The target was a PepSY domain-containing protein from Pseudomonadota.

Target sequence: MKTLILTALVMAFASPAFAADKCDVPTGQWQPREALQKKLESEGWKVRSIKTEHGCYEAKALDANGKKLEAVFNPKTLESVGADSDDG

Starting nanobody, numbered sequentially along the chain: EVQLLESGGGLVQPGGSLRLSCAASGRTSSINVMGWFRQAPGKGREFVATILIGYDSTYYGDSVKGRFTISRDNSKNTAYLQMNSLRAEDTAVYYCAARNELSLIYDKEEKYDYWGQGTQVTVSS

Nothing was tested at the bench, so all structures and effects on binding are a model's predictions.

L102Q greatly weakened predicted binding relative to the starting design, the initial template. In CDR3, L102 had rested against target W45 and hydrogen-bonded to it through the backbone. The mutant could not be placed reliably, perhaps because polar glutamine covers an aromatic ring less well than leucine.

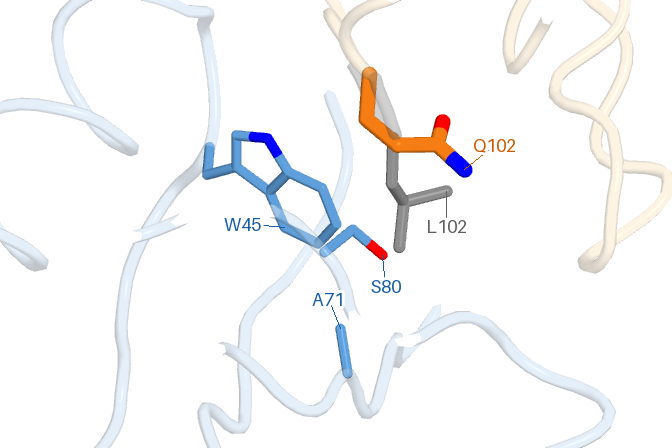
L102Q beside target W45, A71 and S80, with the old side chain in gray, the new in orange and target residues in blue. Each close-up shows one of several predicted models, with close polar atoms joined by dashes; the description keeps to bonds found in a majority of the models.

The binder was altered by L102Y/L104R, and its modelled grip was greatly loosened. L104 had lain against target G44, W45, D63 and L69, with a backbone hydrogen bond to E43. No dependable pose emerged. A charge on this partly nonpolar patch, or a bulkier ring at 102, could have been responsible.

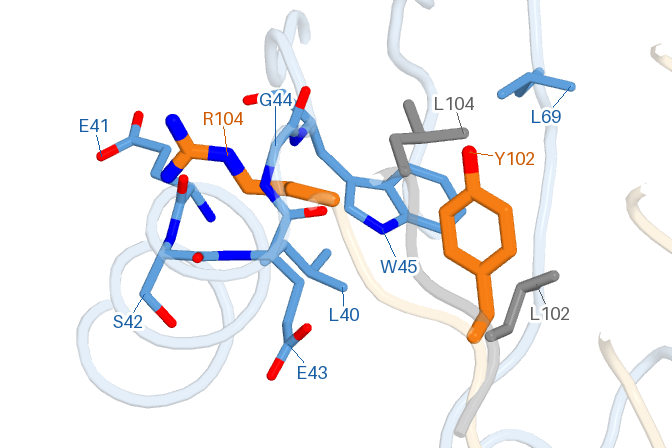
L102Y/L104R laid onto the template's pose, near target E43, G44, W45 and L69.

Given S29G/S57G, the model expected essentially unaltered binding, and the template stayed. Position 29 in CDR1 made no lasting contact either way. In CDR2, G57 gave up the serine's hydrogen bond to target K67, while the backbone bonds from binder L102 and I105 also lapsed. These bonds appeared individually dispensable.

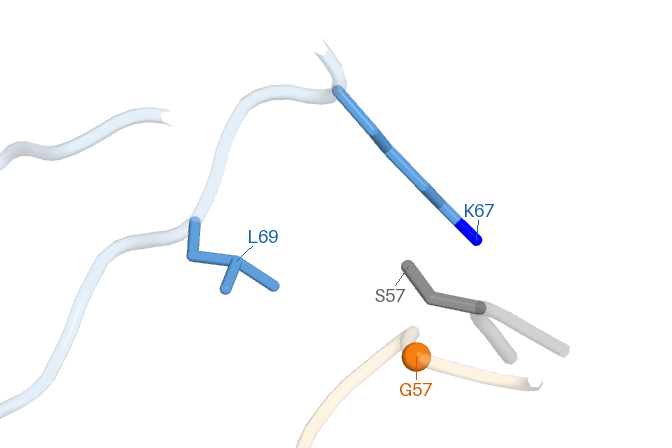
S57G beside target K67 and L69.

For the Y55Q/L102F mutant, the interface was predicted to bind worse. Y55 in CDR2 had covered target L69 and E70 and hydrogen-bonded to the E70 backbone. With both it and the leucine against target W45 replaced, the pose became uncertain, and the loss could not be assigned to either change.

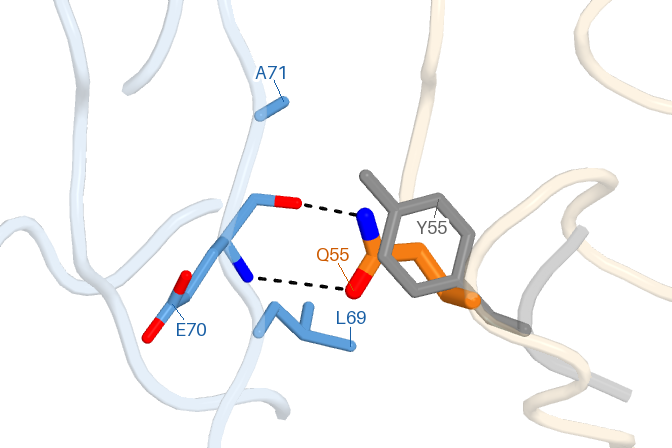
Y55Q beside target L69, E70 and A71.

S30K/Y55L improved predicted binding and became the template. S30 in CDR1 had made no stable contact, whereas the longer, positive K30 formed a salt bridge with E79 in a target loop. L55 lost the tyrosine's packing and hydrogen bond, only grazing target W45, E70 and A71. The new charge pair was the likelier source of the gain, though it was not tested alone.

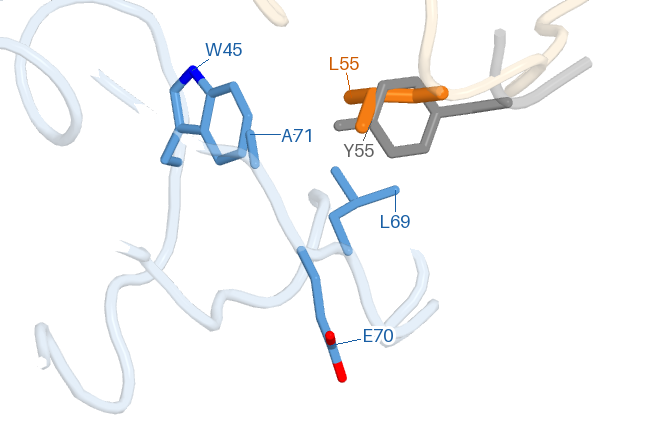
Y55L beside target W45, L69, E70 and A71.

The nanobody was altered by I31V/R99E, which loosened its computed hold. Neither residue at 31 engaged the target. R99 in CDR3 had formed a salt bridge with E43 on a target helix, which E99 could not. Binder K111 took up that pairing, but an added negative charge in this acidic region was probably unfavorable.

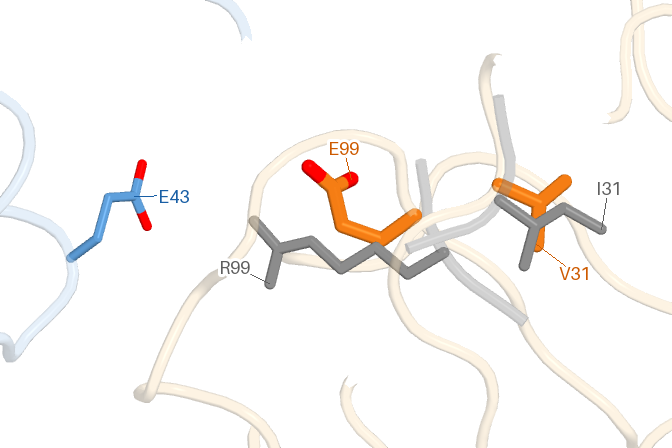
I31V/R99E with target E43.

Given S29F/Y59N, the model expected diminished binding. Y59 in CDR2 had both leaned on and hydrogen-bonded to target D63, which the shorter asparagine seemed unable to reach. F29 lost the serine's faint contacts with target A83, D84 and D86. The pose shifted, and binder K30 exchanged its salt bridge for a hydrogen bond to the target's S80 backbone.

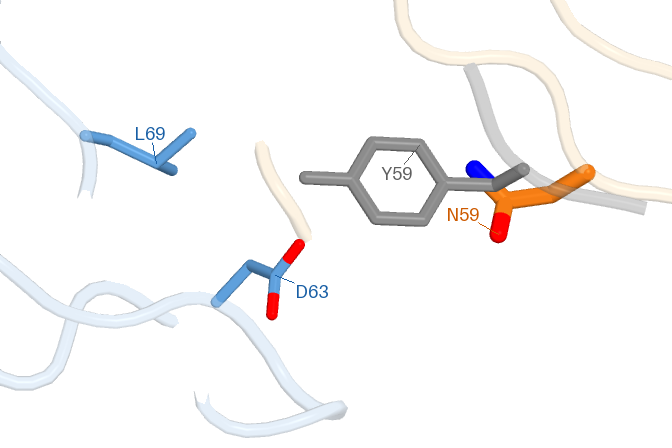
Y59N beside target D63 and L69.

For the S103Y mutant, the interface was predicted to bind far worse. S103 in CDR3 had sat tightly against target E43, hydrogen-bonding to its side chain and backbone. Tyrosine gave no trustworthy pose. It too has a hydroxyl, but its ring was probably too large for the space.

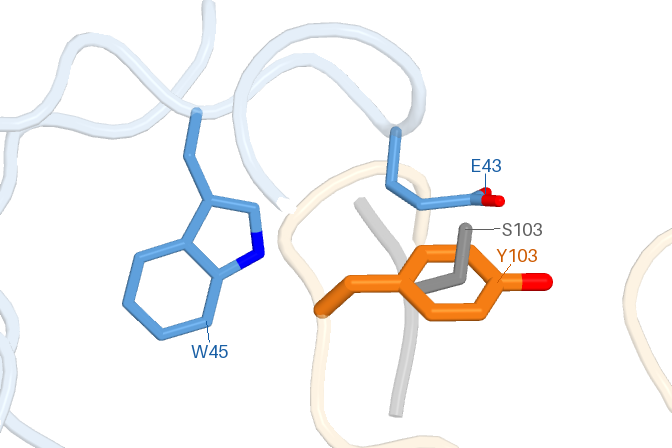
S103Y beside target E43 and W45.

K30L/S103R sharply weakened predicted binding, leaving no reliable placement. Leucine could not keep the salt bridge to target E79. Arginine might have complemented target E43 in charge, but it is much larger than serine, so crowding was again plausible, although the two changes were not separated.

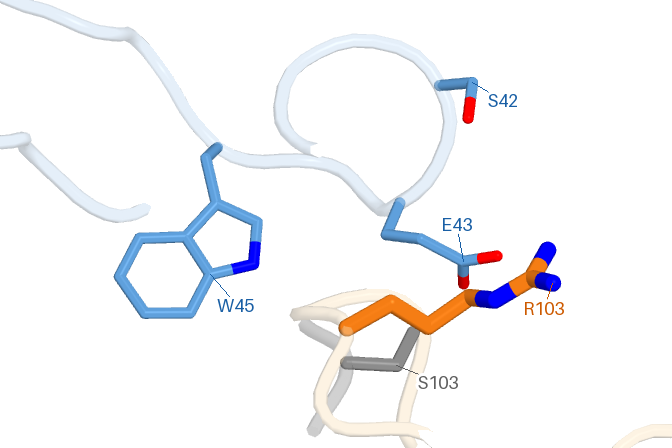
S103R laid onto the template's pose, near target S42, E43 and W45.

The binder was altered by L55Y/S103F, and its modelled grip became much looser. Y55 recovered its packing on the target's L69–A71 strand and its bond to the E70 backbone, but F103 only brushed target E43 and W45. The pose moved, the K30 and R99 salt bridges broke, and binder E101 approached the like-charged target E79. Since Y55 had been tolerated at the start, the bulk at 103 was the stronger suspect.

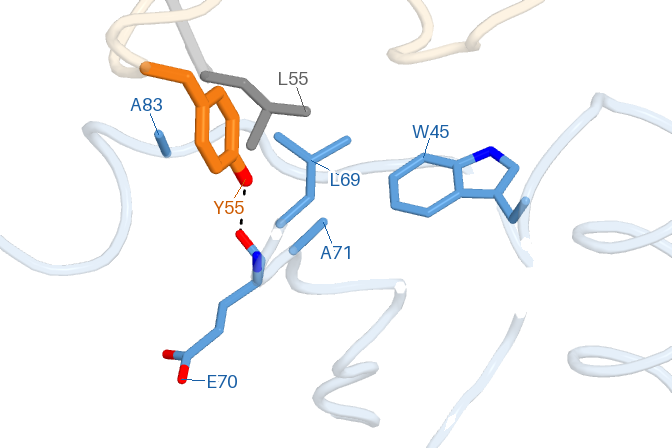
L55Y beside target W45, L69, E70, A71 and A83.

Given N32F/L104F, the model expected poorer binding. F32 in CDR1 gained packing on target S80 and V81, and F104 kept the leucine's contacts. However, the pose shifted, binder Y59 left target D63, and E101 no longer lay against target E43. Making room for the rings may have cost more than their packing returned.

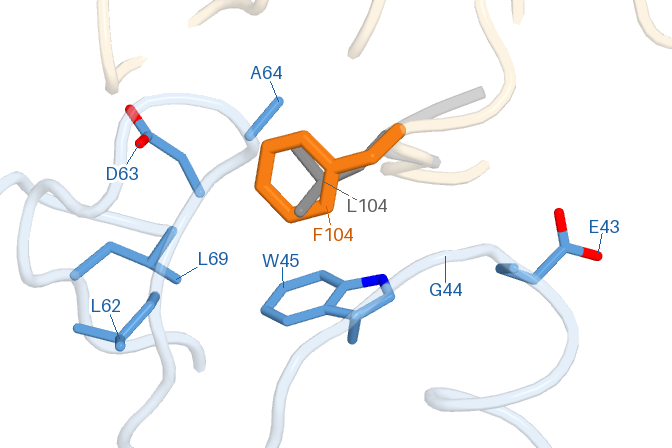
L104F among target E43, G44, W45, D63 and L69.

For the I105W mutant, the interface was predicted to bind about as before, so the template was unchanged. I105 in CDR3 had packed against target E43 and bonded to it backbone to backbone. Tryptophan lay across target E43 and G44 and bonded to the S42 backbone instead. This position evidently had room for a large side chain.

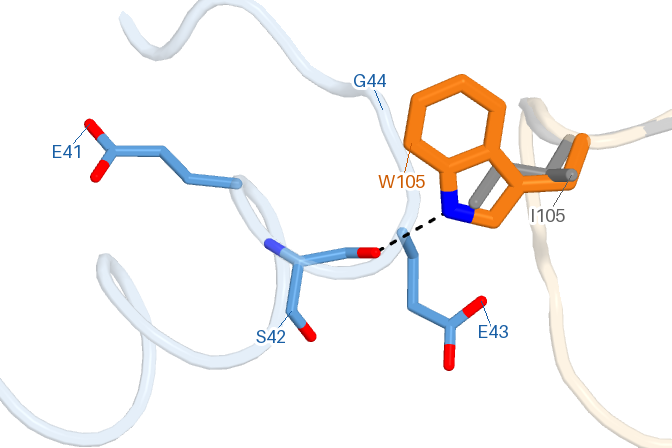
I105W beside target S42, E43 and G44.

I105E weakened predicted binding. The glutamate still touched target E43, but now set one negative charge beside another. The K30 and R99 salt bridges disappeared, and new contacts from binder L55, S57 and L102 did not compensate. Because the larger tryptophan had been tolerated, repulsion was a likelier cause than size.

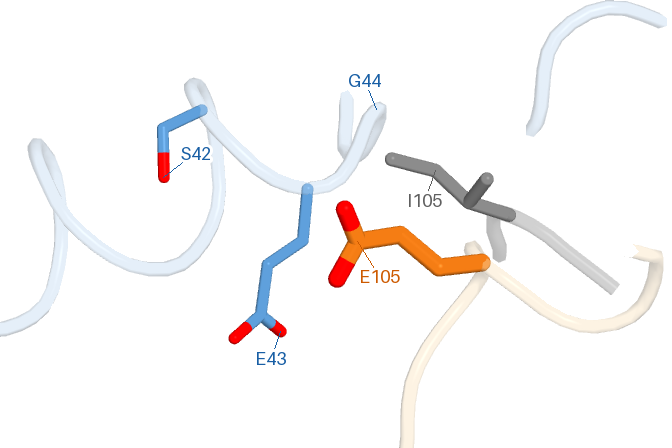
I105E beside target S42, E43 and G44.

The nanobody was altered by T28N/R99H. Its computed hold stayed about the same, and the changes were not kept. Position 28 in CDR1 remained out of contact. H99 lost the salt bridge to target E43, and binder K111 again stepped in. The contrast with the R99E mutant suggested that a mostly neutral residue was acceptable here while an acidic one was costly.

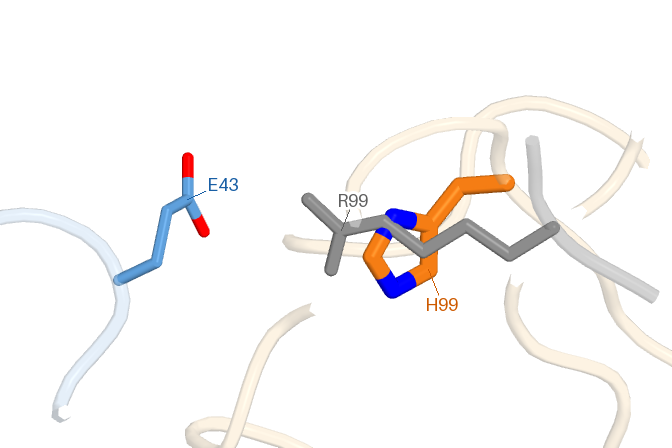
R99H with target E43.

Given N32R, the model expected improved binding, and this mutant became the template. Asparagine had scarcely reached target S80, whereas the longer arginine hydrogen-bonded to it. Its positive charge may also have suited a loop containing E79. Binder K111 gained a salt bridge to target E43, while E101 lost its packing there and S103 its bond to the E43 backbone.

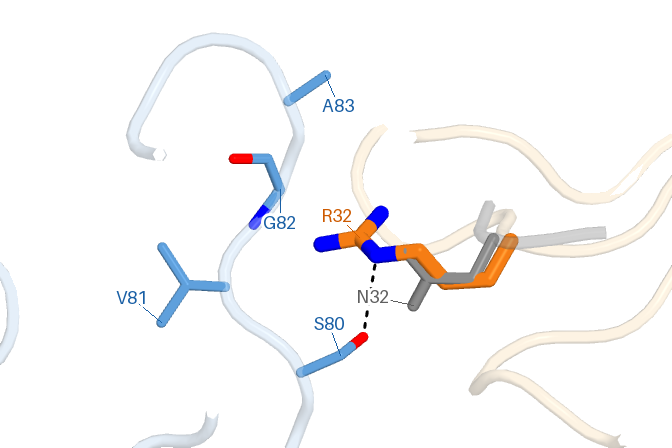
N32R beside target S80, V81, G82 and A83.

For the S57I/I105L mutant, the interface was predicted to bind better, and both changes entered the template. I57 traded the hydrogen bond to target K67 for packing against K67 and L69; lysine's long hydrocarbon stem can make a good partner for an aliphatic side chain. L105 lost the backbone bond to target E43 but covered both E43 and G44. Broader nonpolar contact probably helped, though each change's share was unknown.

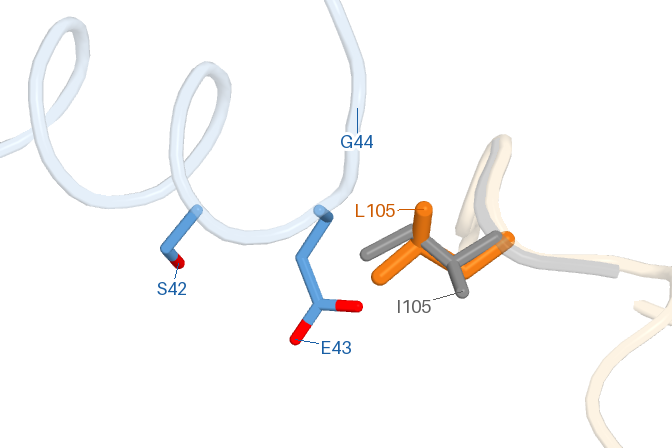
I105L beside target S42, E43 and G44.

L104G greatly weakened predicted binding. Glycine removed the side chain that had spanned target G44, W45, D63 and L69, and no convincing pose remained. As a lone change, it pointed to L104 as an anchor, although added loop flexibility may also have contributed.

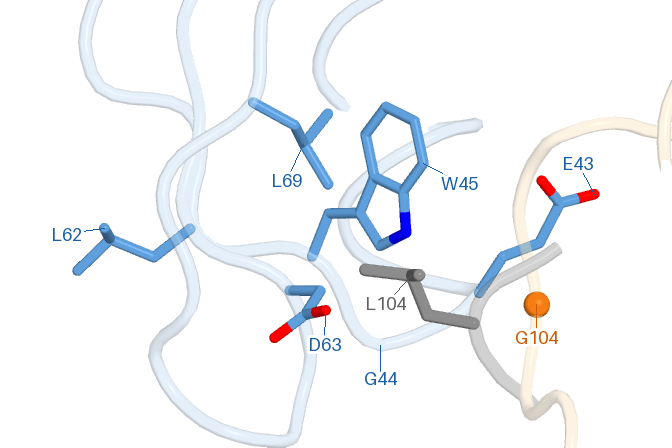
L104G among target E43, G44, W45, D63 and L69.

The best design carried S30K/N32R/Y55L/S57I/I105L. It was predicted to bind far better than the starting nanobody, with moderate confidence in the modelled interface.

Final sequence: EVQLLESGGGLVQPGGSLRLSCAASGRTSKIRVMGWFRQAPGKGREFVATILIGLDITYYGDSVKGRFTISRDNSKNTAYLQMNSLRAEDTAVYYCAARNELSLLYDKEEKYDYWGQGTQVTVSS

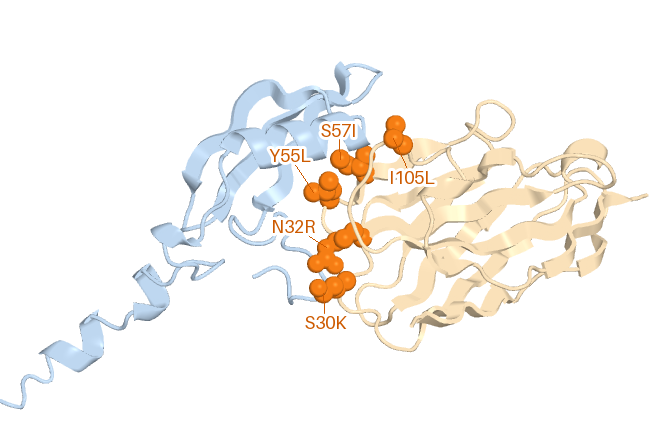
The final complex, with the target in pale blue, the binder in pale orange and side chains that differ from the start as orange spheres.

Overall, the predictions favored a CDR3 fitted closely around target E43, G44 and W45. That meant leucine at binder 102 against W45, a small serine at 103 hydrogen-bonded to E43, and leucine at 104 reaching across to D63 and L69. Position 105 accepted a range of hydrophobic side chains, and target E43 drew a positive partner from binder R99, K111 or both.

Around this core, the model preferred long, basic CDR1 residues, with K30 paired to target E79 and R32 bonded to target S80. In CDR2, the best design had aliphatic residues at 55 and 57, against target A71 and K67/L69 respectively, and tyrosine at 59 on target D63. The predictions argued against bulk at 103, glutamine at 102, glycine at 104 and an acidic residue at 105. Aromatics at 102, arginine or phenylalanine at 104, glutamate at 99 and asparagine at 59 also looked unfavorable, though each was seen only alongside another change.